A nanobody against a YgjP-like metallopeptidase domain

The starting design was a 126-residue nanobody with no settled position on its target, a YgjP-like metallopeptidase domain-containing protein from Erysipelotrichaceae. None of the binders described here was made or assayed, and all structures and outcomes are predictions.

Target sequence: MKRQWGSVTLEKRTIRLNALLTQLPKKYLEHTLCHEIAHLVIGGHNPMFYKYLTQLDPDAAMTREEMKDLVIQTDGSIIHRSH

Starting nanobody: QVQLQESGGGLVQPGSSLRLSCAASGFPFNILGMHWVRQAPGKGPEWVSIIRLSTGSTNYATSVKGRFSISRDNPSKTLYLQMNSLRPEDSAVYYCARPGFRYLNDFEVKPPKYYRGQGTQVTVSS

Structure prediction before any mutation:
């Protein structure tokens, strides 16, 4: 699956964030940024990655679960997946 | 530019308390978390704690959890570390720090640099 909220370009060592994050509560932008920072240090989604991520973002686990319910439509709009 | 200045260290006995302060300037104080890190002589840096400035959410290294408390005052741009039940192994130079970016309003940023001050010495000795 593509990185819908953020990505890292390892050669340039740059982070790009989806502009749609500005339409969401600030915590989602901050989490995405911390997630991509963690990828600059740790390449996989292993326990070390998540330990480092929670050092950058204390709310990481909760925010990650909340963001799973956000879906970007083909027209660029955001919907909340029903539970 | 980004400036961080730590203070409040000293020489204390085991079991004592100290409160460290960090004055911050030159960046948006409310966008990311700030950290305390420490470095004992002959050792590498050790991460101690984070507070997210916008929400006040915190996390701690297991070695200090329950004894140390991080806090901030956003209007004065000041970060604090309350250290209780100090032990000799807490002796170190303490730095406040943040991972930094060159700018965020274009949604492209460079890798983080750590900005930290000159540190404040904490020595716990019986």
């Amino acid at each position: 699956m593509k990185r819908q909220w953020g990505s890292v370009t390892l050669e340039k060592r740059t982070i790009r964030l989806n502009a749609l994050l500005t339409q969401l509560p600030k915590k989602y932008l901050e989490h995405t940024l911390c997630h991509e920072i963690a990828h600059l240090v740790i390449g996989g989604h292993n326990p070390m990655f998540y330990k480092y991520l929670t050092q950058l973002d204390p709310d990481a686990a909760m925010t990650r679960e909340e963001m799973k319910d956000l879906v970007i439509q083909t027209d660029g709009s955001i919907i909340h997946r029903s539970h | 530019q980004v400036q961080l200045q730590e203070s409040g260290g000293g020489l204390v006995q085991p079991g004592s308390s100290l409160r460290l302060s960090c004055a911050a300037s030159g960046f948006p104080f409310n966008i990311l978390g700030m950290h305390w890190v420490r470095q004992a002589p002959g050792k590498g840096p050790e991460w101690v704690s984070i507070i997210r400035l916008s929400t006040g959410s915190t996390n701690y290294a297991t070695s200090v959890k329950g004894r140390f408390s991080i806090s901030r005052d956003n209007p004065s741009k000041t970060l604090y570390l309350q250290m209780n039940s100090l032990r000799p192994e807490d002796s170190a130079v303490y730095y406040c720090a943040r991972p930094g970016f060159r700018y965020l309003n274009d949604f492209e940023v460079k890798p983080p640099k750590y900005y930290r001050g000159q540190g404040t010495q904490v020595t716990v000795s019986s």

Residues are numbered sequentially along each chain, without an antibody scheme. Each trial edited the best nanobody so far, called the parent, and was compared with it.

Trial 1 made H35S/F107L, and predicted binding was weaker than for the parent. The edits removed rings from CDR1 and CDR3, but neither design had a dependable placement, so contacts could not explain the loss.

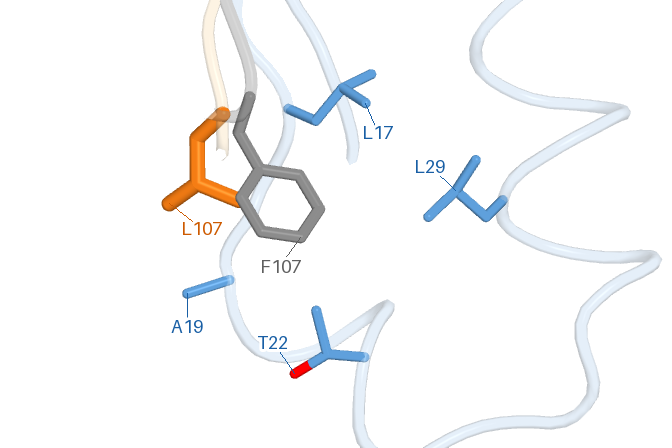
F107L is shown near target L17, A19, T22 and L29, with the old side chain gray, the new one orange and target residues blue. Each close-up shows one of several predicted models, with close polar atoms joined by dashes; the text follows the consensus of the predictions, so the two can differ.

In trial 2, the computed affinity of N59M/V109Y declined relative to the parent. A greasier side chain in CDR2 and a bulky aromatic in CDR3 left the binding site unresolved.

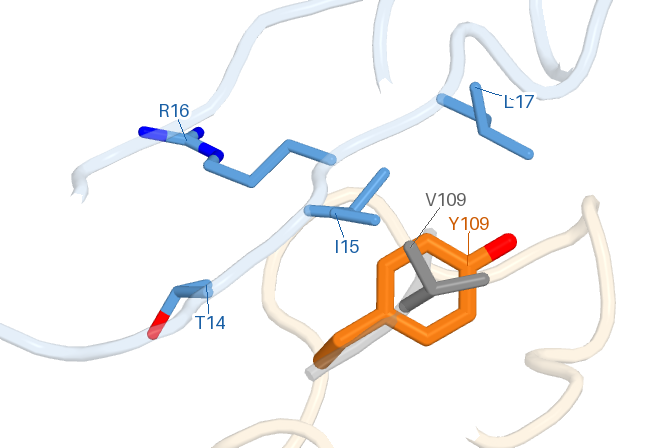
V109Y is shown beside target T14, I15, R16 and L17, with the old binder laid onto the new pose.

Trial 3, V109S, gave a seemingly weaker binder when modelled with the target. This CDR3 position may have preferred a nonpolar branch to a hydroxyl, though no reliable contacts supported that reading.

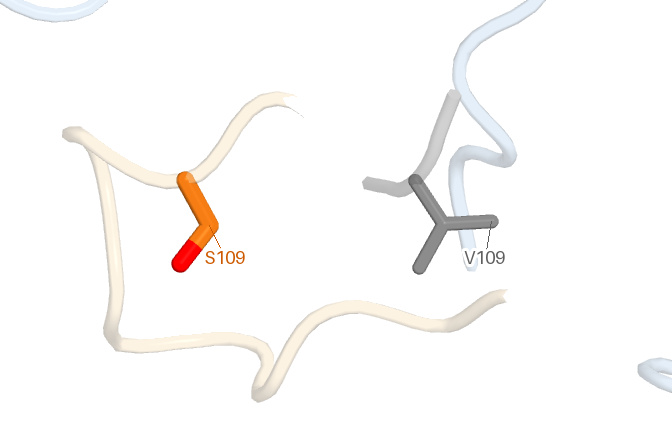
V109S is shown with the old binder laid onto the new pose and no target residue close enough to draw.

For P111Q, in trial 4, predicted binding strength fell below the parent's. Exchanging a rigid CDR3 proline for a flexible, polar amide did not settle the nanobody on the target.

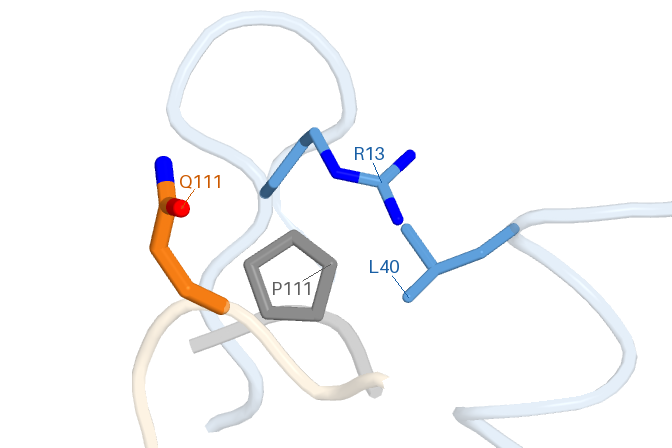
P111Q is shown near target R13 and L40.

Trial 5 paired S57I/F101L, and affinity declined in silico. CDR2 lost a hydroxyl and CDR3 an aromatic ring, but the complex remained too uncertain to show whether either mattered.

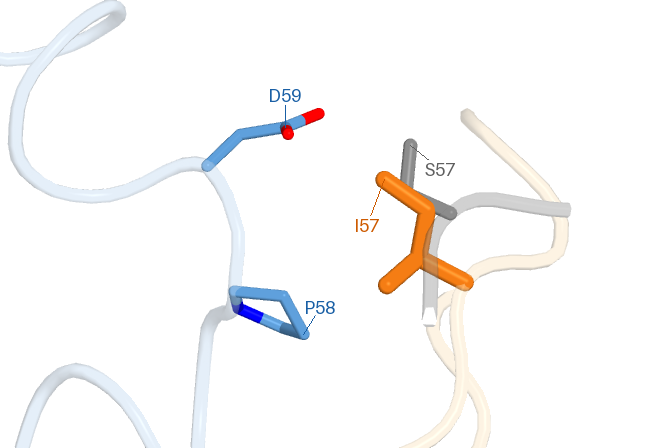
S57I is shown beside target P58 and D59.

The E108D/Y114D variant of trial 6 was modelled as a weaker binder. It shortened one CDR3 acid and put another in place of a tyrosine, again without a clear binding mode.

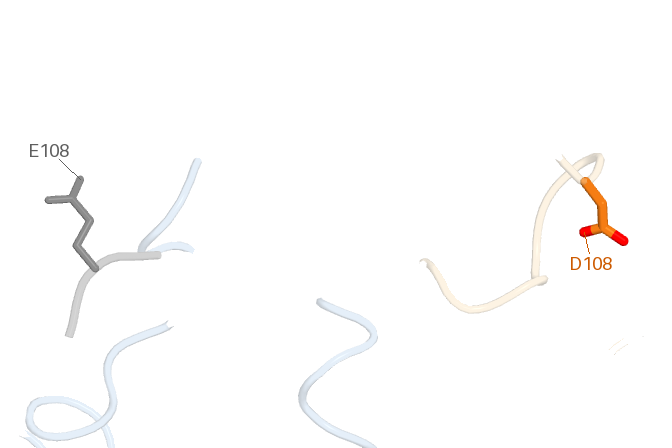
E108D is shown with the old binder superimposed on the new pose and no target residue within drawing range.

With I50L/E108D, in trial 7, expected binding was lower than for the parent. Moving a methyl branch in CDR2 while shortening the CDR3 acid produced no trustworthy interface, and the starting design remained the parent.

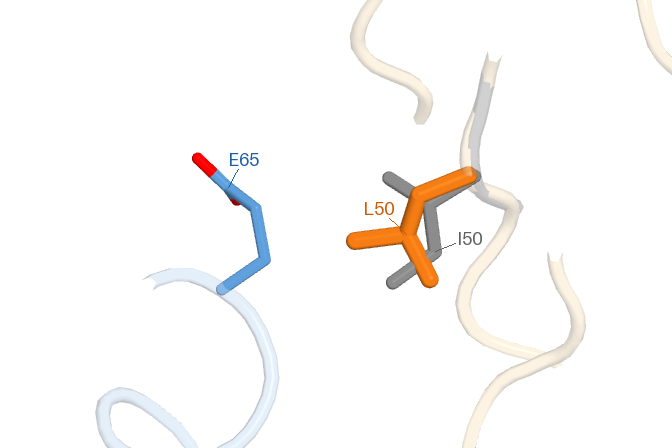
I50L is shown near target E65, with the old binder laid onto the new pose.

Trial 8 made P111L/Y114W, and computed affinity improved over the parent. The nanobody now took up a defined position. In CDR3, L111 formed a main-chain hydrogen bond with the backbone of R13, on a target strand, while its side chain lay against target I15 and L40. Binder W114 rested on L56 in a target helix. Proline lacks a backbone NH and restricts the chain, so replacing it plausibly helped the loop pair with the strand, while tryptophan offered a broad face for hydrophobic contact. Their contributions could not be separated, and both edits were carried forward.

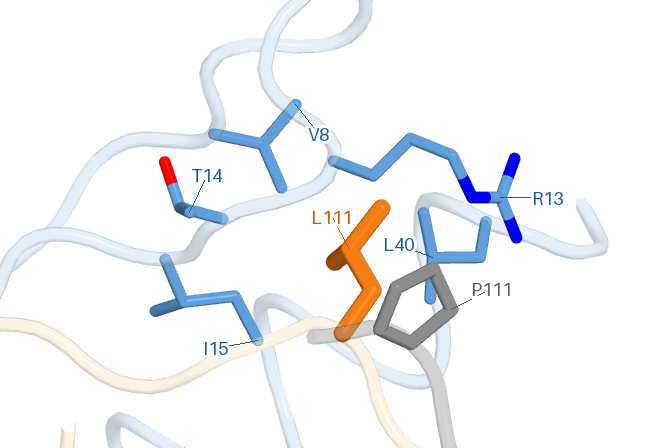
P111L is shown among target V8, R13, T14, I15 and L40.

Trial 9, I31W, appeared to weaken binding in the modelled complex. In CDR1, I31 had leaned on K26 and E30 of a target helix. Tryptophan kept those contacts and reached target L29 and L33 as well, but the salt bridge between binder E108 and target R16 disappeared. The large ring may have gained its local packing by shifting the rest of the interface, and the edit was dropped.

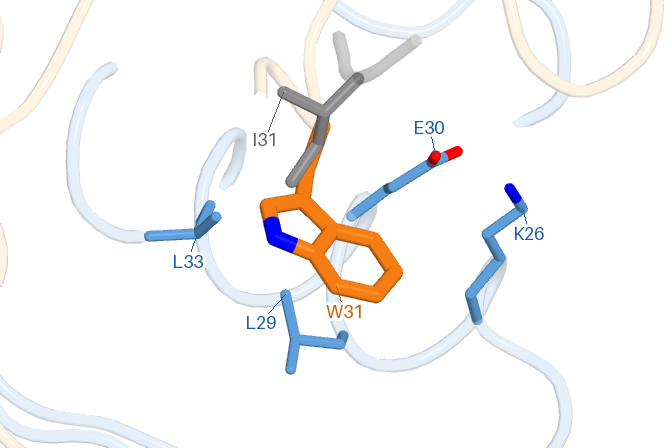
I31W is shown against target K26, L29, E30 and L33.

For R52S, in trial 10, predicted binding strength rose above the parent's. In CDR2, R52 had formed salt bridges with target E30, D57 and D59. Serine instead hydrogen-bonded to E30 and sat against P58 in the target loop. Its neighbours gained contacts too: binder S54 met target K26, and binder T55 met target K27 and hydrogen-bonded to D59, although a backbone hydrogen bond between binder N30 and target K26 was lost. Arginine looks a natural partner for an acidic patch, but it is bulky and costly to strip of water, and serine probably let the whole loop fit more closely. R52S joined the parent.

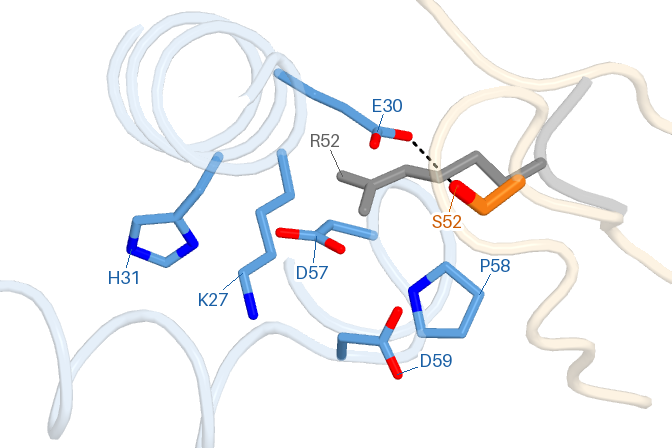
R52S is shown among target K27, E30, H31, D57, P58 and D59.

In trial 11, the affinity of V109L/K110L declined in silico. Binder V109 had paired its backbone with that of target I15, whereas L109 only grazed target R13. Binder K110 had hydrogen-bonded to the backbone of target K12, whereas L110 lay against R13. Packing of binder L111 on R13 and of binder T55 on target K27 was also lost. Added hydrophobic surface apparently could not repay the disturbed hydrogen bonding along CDR3, and neither edit was kept.

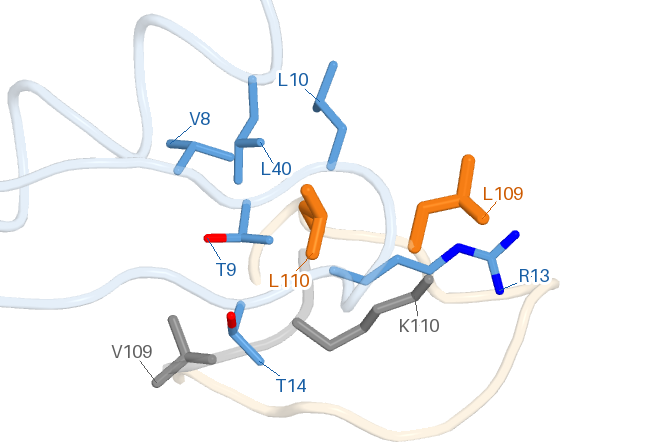
V109L/K110L is shown near target V8, T9, L10, R13, T14 and L40, with the old binder laid onto the new pose.

Trial 12 combined I31L/V109L and was modelled as a far weaker binder. In the parent, I31 had rested on target L29 and E30, and V109 had bonded to the target strand at I15. The variant had no reliable placement at all, and this trial alone could not assign the loss to either leucine.

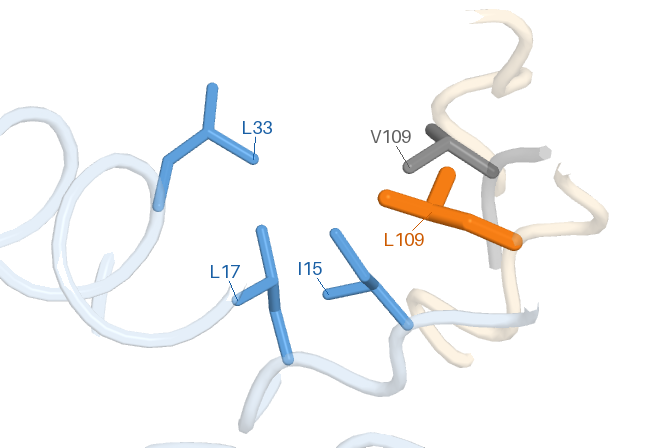
V109L is shown near target I15, L17 and L33.

Trial 13 made I31L alone, and predicted binding was far below the parent's. The defined pose, with its packing on target L29 and E30, vanished again, so this edit could have sufficed for the previous result. Leucine matches isoleucine in size but branches one carbon farther from the backbone. Since the larger tryptophan had done less harm, shape seemed a likelier cause than bulk. The parent kept I31.

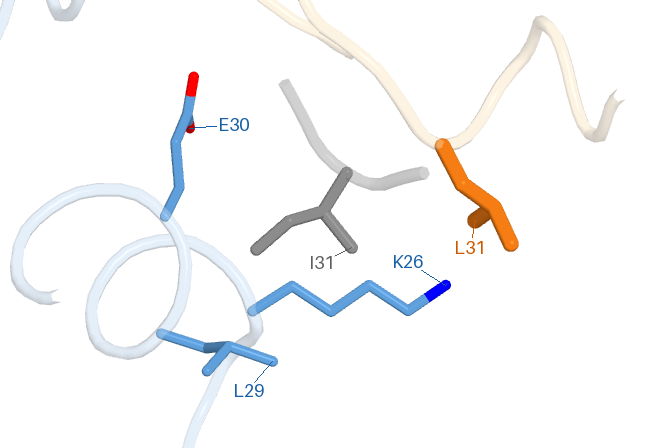
I31L is shown beside target K26, L29 and E30, with the variant laid onto the earlier design's pose.

In trial 14, the computed affinity of T58V/L111V was about on par with the parent. Binder position 58, in CDR2, only brushed target P58 as either threonine or valine. V111 preserved the backbone bond to target R13 and the contact with L40, but no longer packed against R13, and binder N59 lost its packing on P58. A smaller aliphatic residue thus seemed adequate at 111 while the main-chain pairing survived. The parent was unchanged.

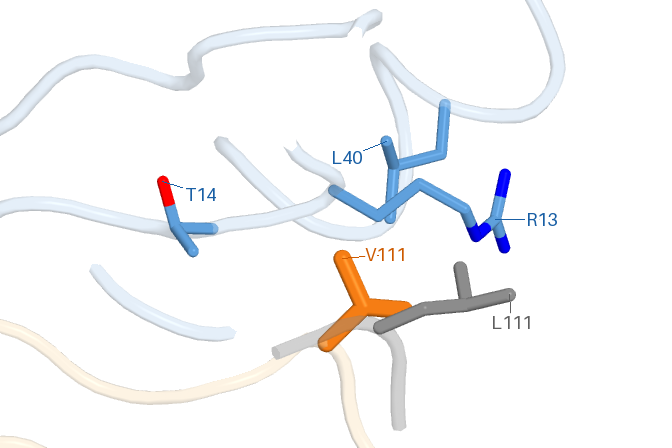
L111V is shown with target R13, T14 and L40.

The L32I/V109M variant of trial 15 emerged from modelling as a much weaker binder. In the parent, L32 of CDR1 had lain against target L33, and V109 had paired with target I15. With a shifted branch at one site and a longer, flexible chain at the other, the nanobody lost its defined position. Either edit could have been responsible, and both were discarded.

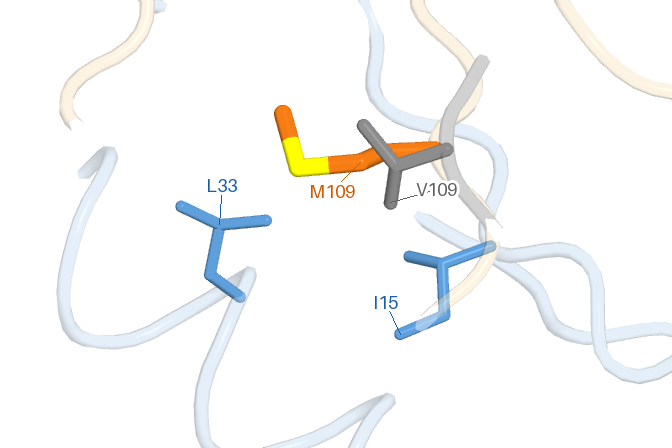
V109M is shown near target I15 and L33.

For I31V/P99L, in trial 16, predicted binding strength exceeded the parent's. P99 in CDR3 had made no lasting contact, but L99 reached I37 on a target helix. V31 gave up the isoleucine's packing on target L29 and only skimmed E30, while neighbouring L32 gained contact with target E30 and C34. Binder E108 also gained a salt bridge to target K12. In exchange, binder H35 and S54 lost their packing on target L56 and K26, respectively, and S52 lost its hydrogen bond to E30. The pair may have seated the nanobody better on the hydrophobic face of the helix, though neither edit was tried alone. Both were carried forward.

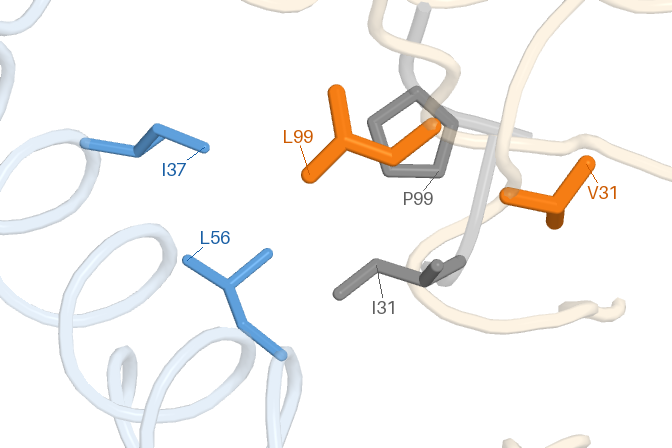
I31V/P99L is shown with target I37 and L56, with the old binder laid onto the new pose.

Trial 17 made N59L/E108D, and affinity fell steeply in silico. N59 in CDR2 had made only glancing contact with target T54 and P58, whereas binder E108 had formed salt bridges to target K12 and R16 and lain along R16. The variant had no dependable pose and was dropped. Aspartate, one methylene shorter, may have been unable to span those basic residues, but E108D was never tried by itself, so its role remained uncertain.

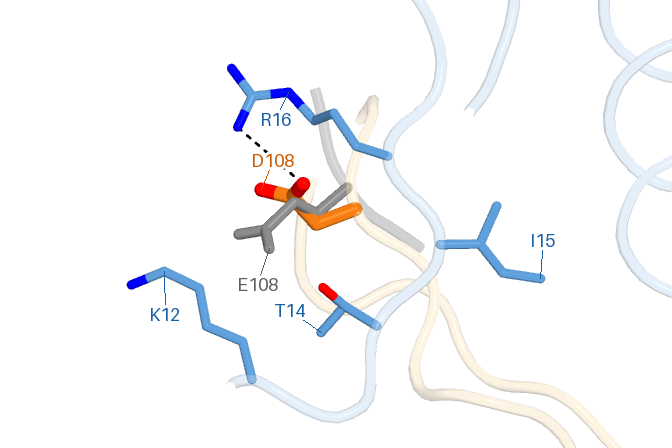
E108D is shown near target K12, T14, I15 and R16.

Trial 18, the reversal S52R, gave a seemingly weaker binder in the modelled complex. Where serine had rested on target P58, arginine lay against E30 and restored salt bridges to E30 and D57. Binder N30 and L32 gained backbone hydrogen bonds to target K26 and E30, and binder H35 again met target L56. However, the hydrogen bonds from binder S54 to E30 and from T55 to target D59 were lost, as was the contact of L32 with target C34. As in trial 10, the fit of the small CDR2 residues appeared to outweigh the arginine's charge pairing, and serine stayed.

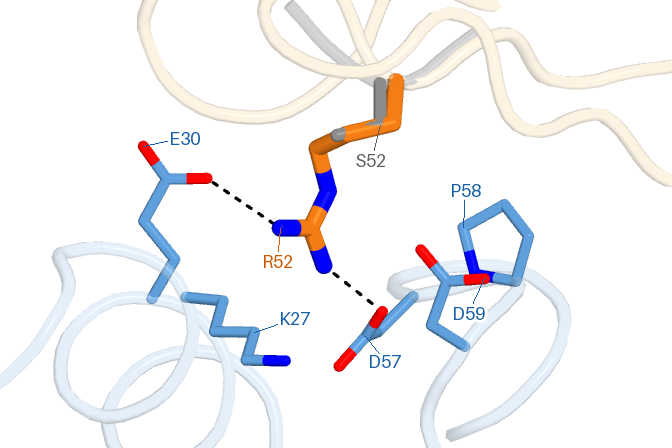
S52R is shown among target K27, E30, D57, P58 and D59.

The best design overall came from trial 16 and carried I31V/R52S/P99L/P111L/Y114W. It was predicted to bind far better than the starting nanobody, with moderate confidence in the modelled interface.

Final nanobody: QVQLQESGGGLVQPGSSLRLSCAASGFPFNVLGMHWVRQAPGKGPEWVSIISLSTGSTNYATSVKGRFSISRDNPSKTLYLQMNSLRPEDSAVYYCARLGFRYLNDFEVKLPKWYRGQGTQVTVSS

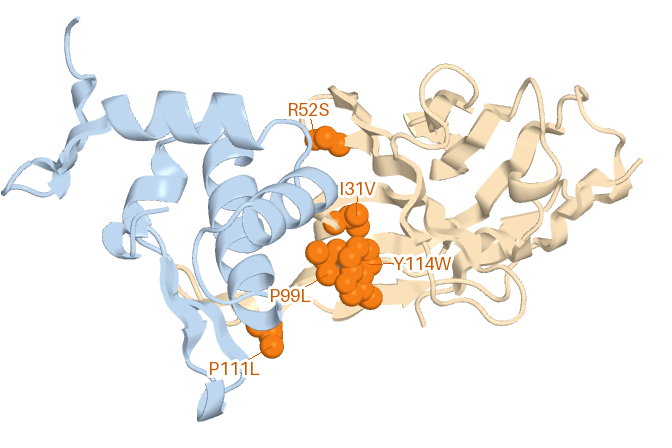
The whole final complex is shown with the target pale blue, the binder pale orange and the side chains of I31V/R52S/P99L/P111L/Y114W as orange spheres.

The predictions favored a binder whose CDR3 ran along the target strand, with F107, V109 and L111 pairing through their backbones with target L17, I15 and R13. This arrangement suited leucine or valine at 111 and a glutamate at 108 that reached target K12 and R16. The target helices favored hydrophobic partners: binder L32 and F101 on L33, L99 and P112 on I37, and I50 and W114 on L56, with framework W47 against Q55. Around target E30, P58 and D59, the preference was for small hydroxyl-bearing residues in CDR2, with S52 resting on the proline and S54, T55 and S57 hydrogen-bonding to the acids.

The predictions disfavored arginine at binder position 52 despite the nearby acids, leucine or tryptophan at 31 where beta-branched residues served, and glutamine at 111. Every variant that shortened E108 or replaced V109 also fared worse, although most carried a second edit. On the whole, they favored intact backbone pairing and closely fitting side chains over added bulk or salt bridges gained at the expense of neighbouring contacts.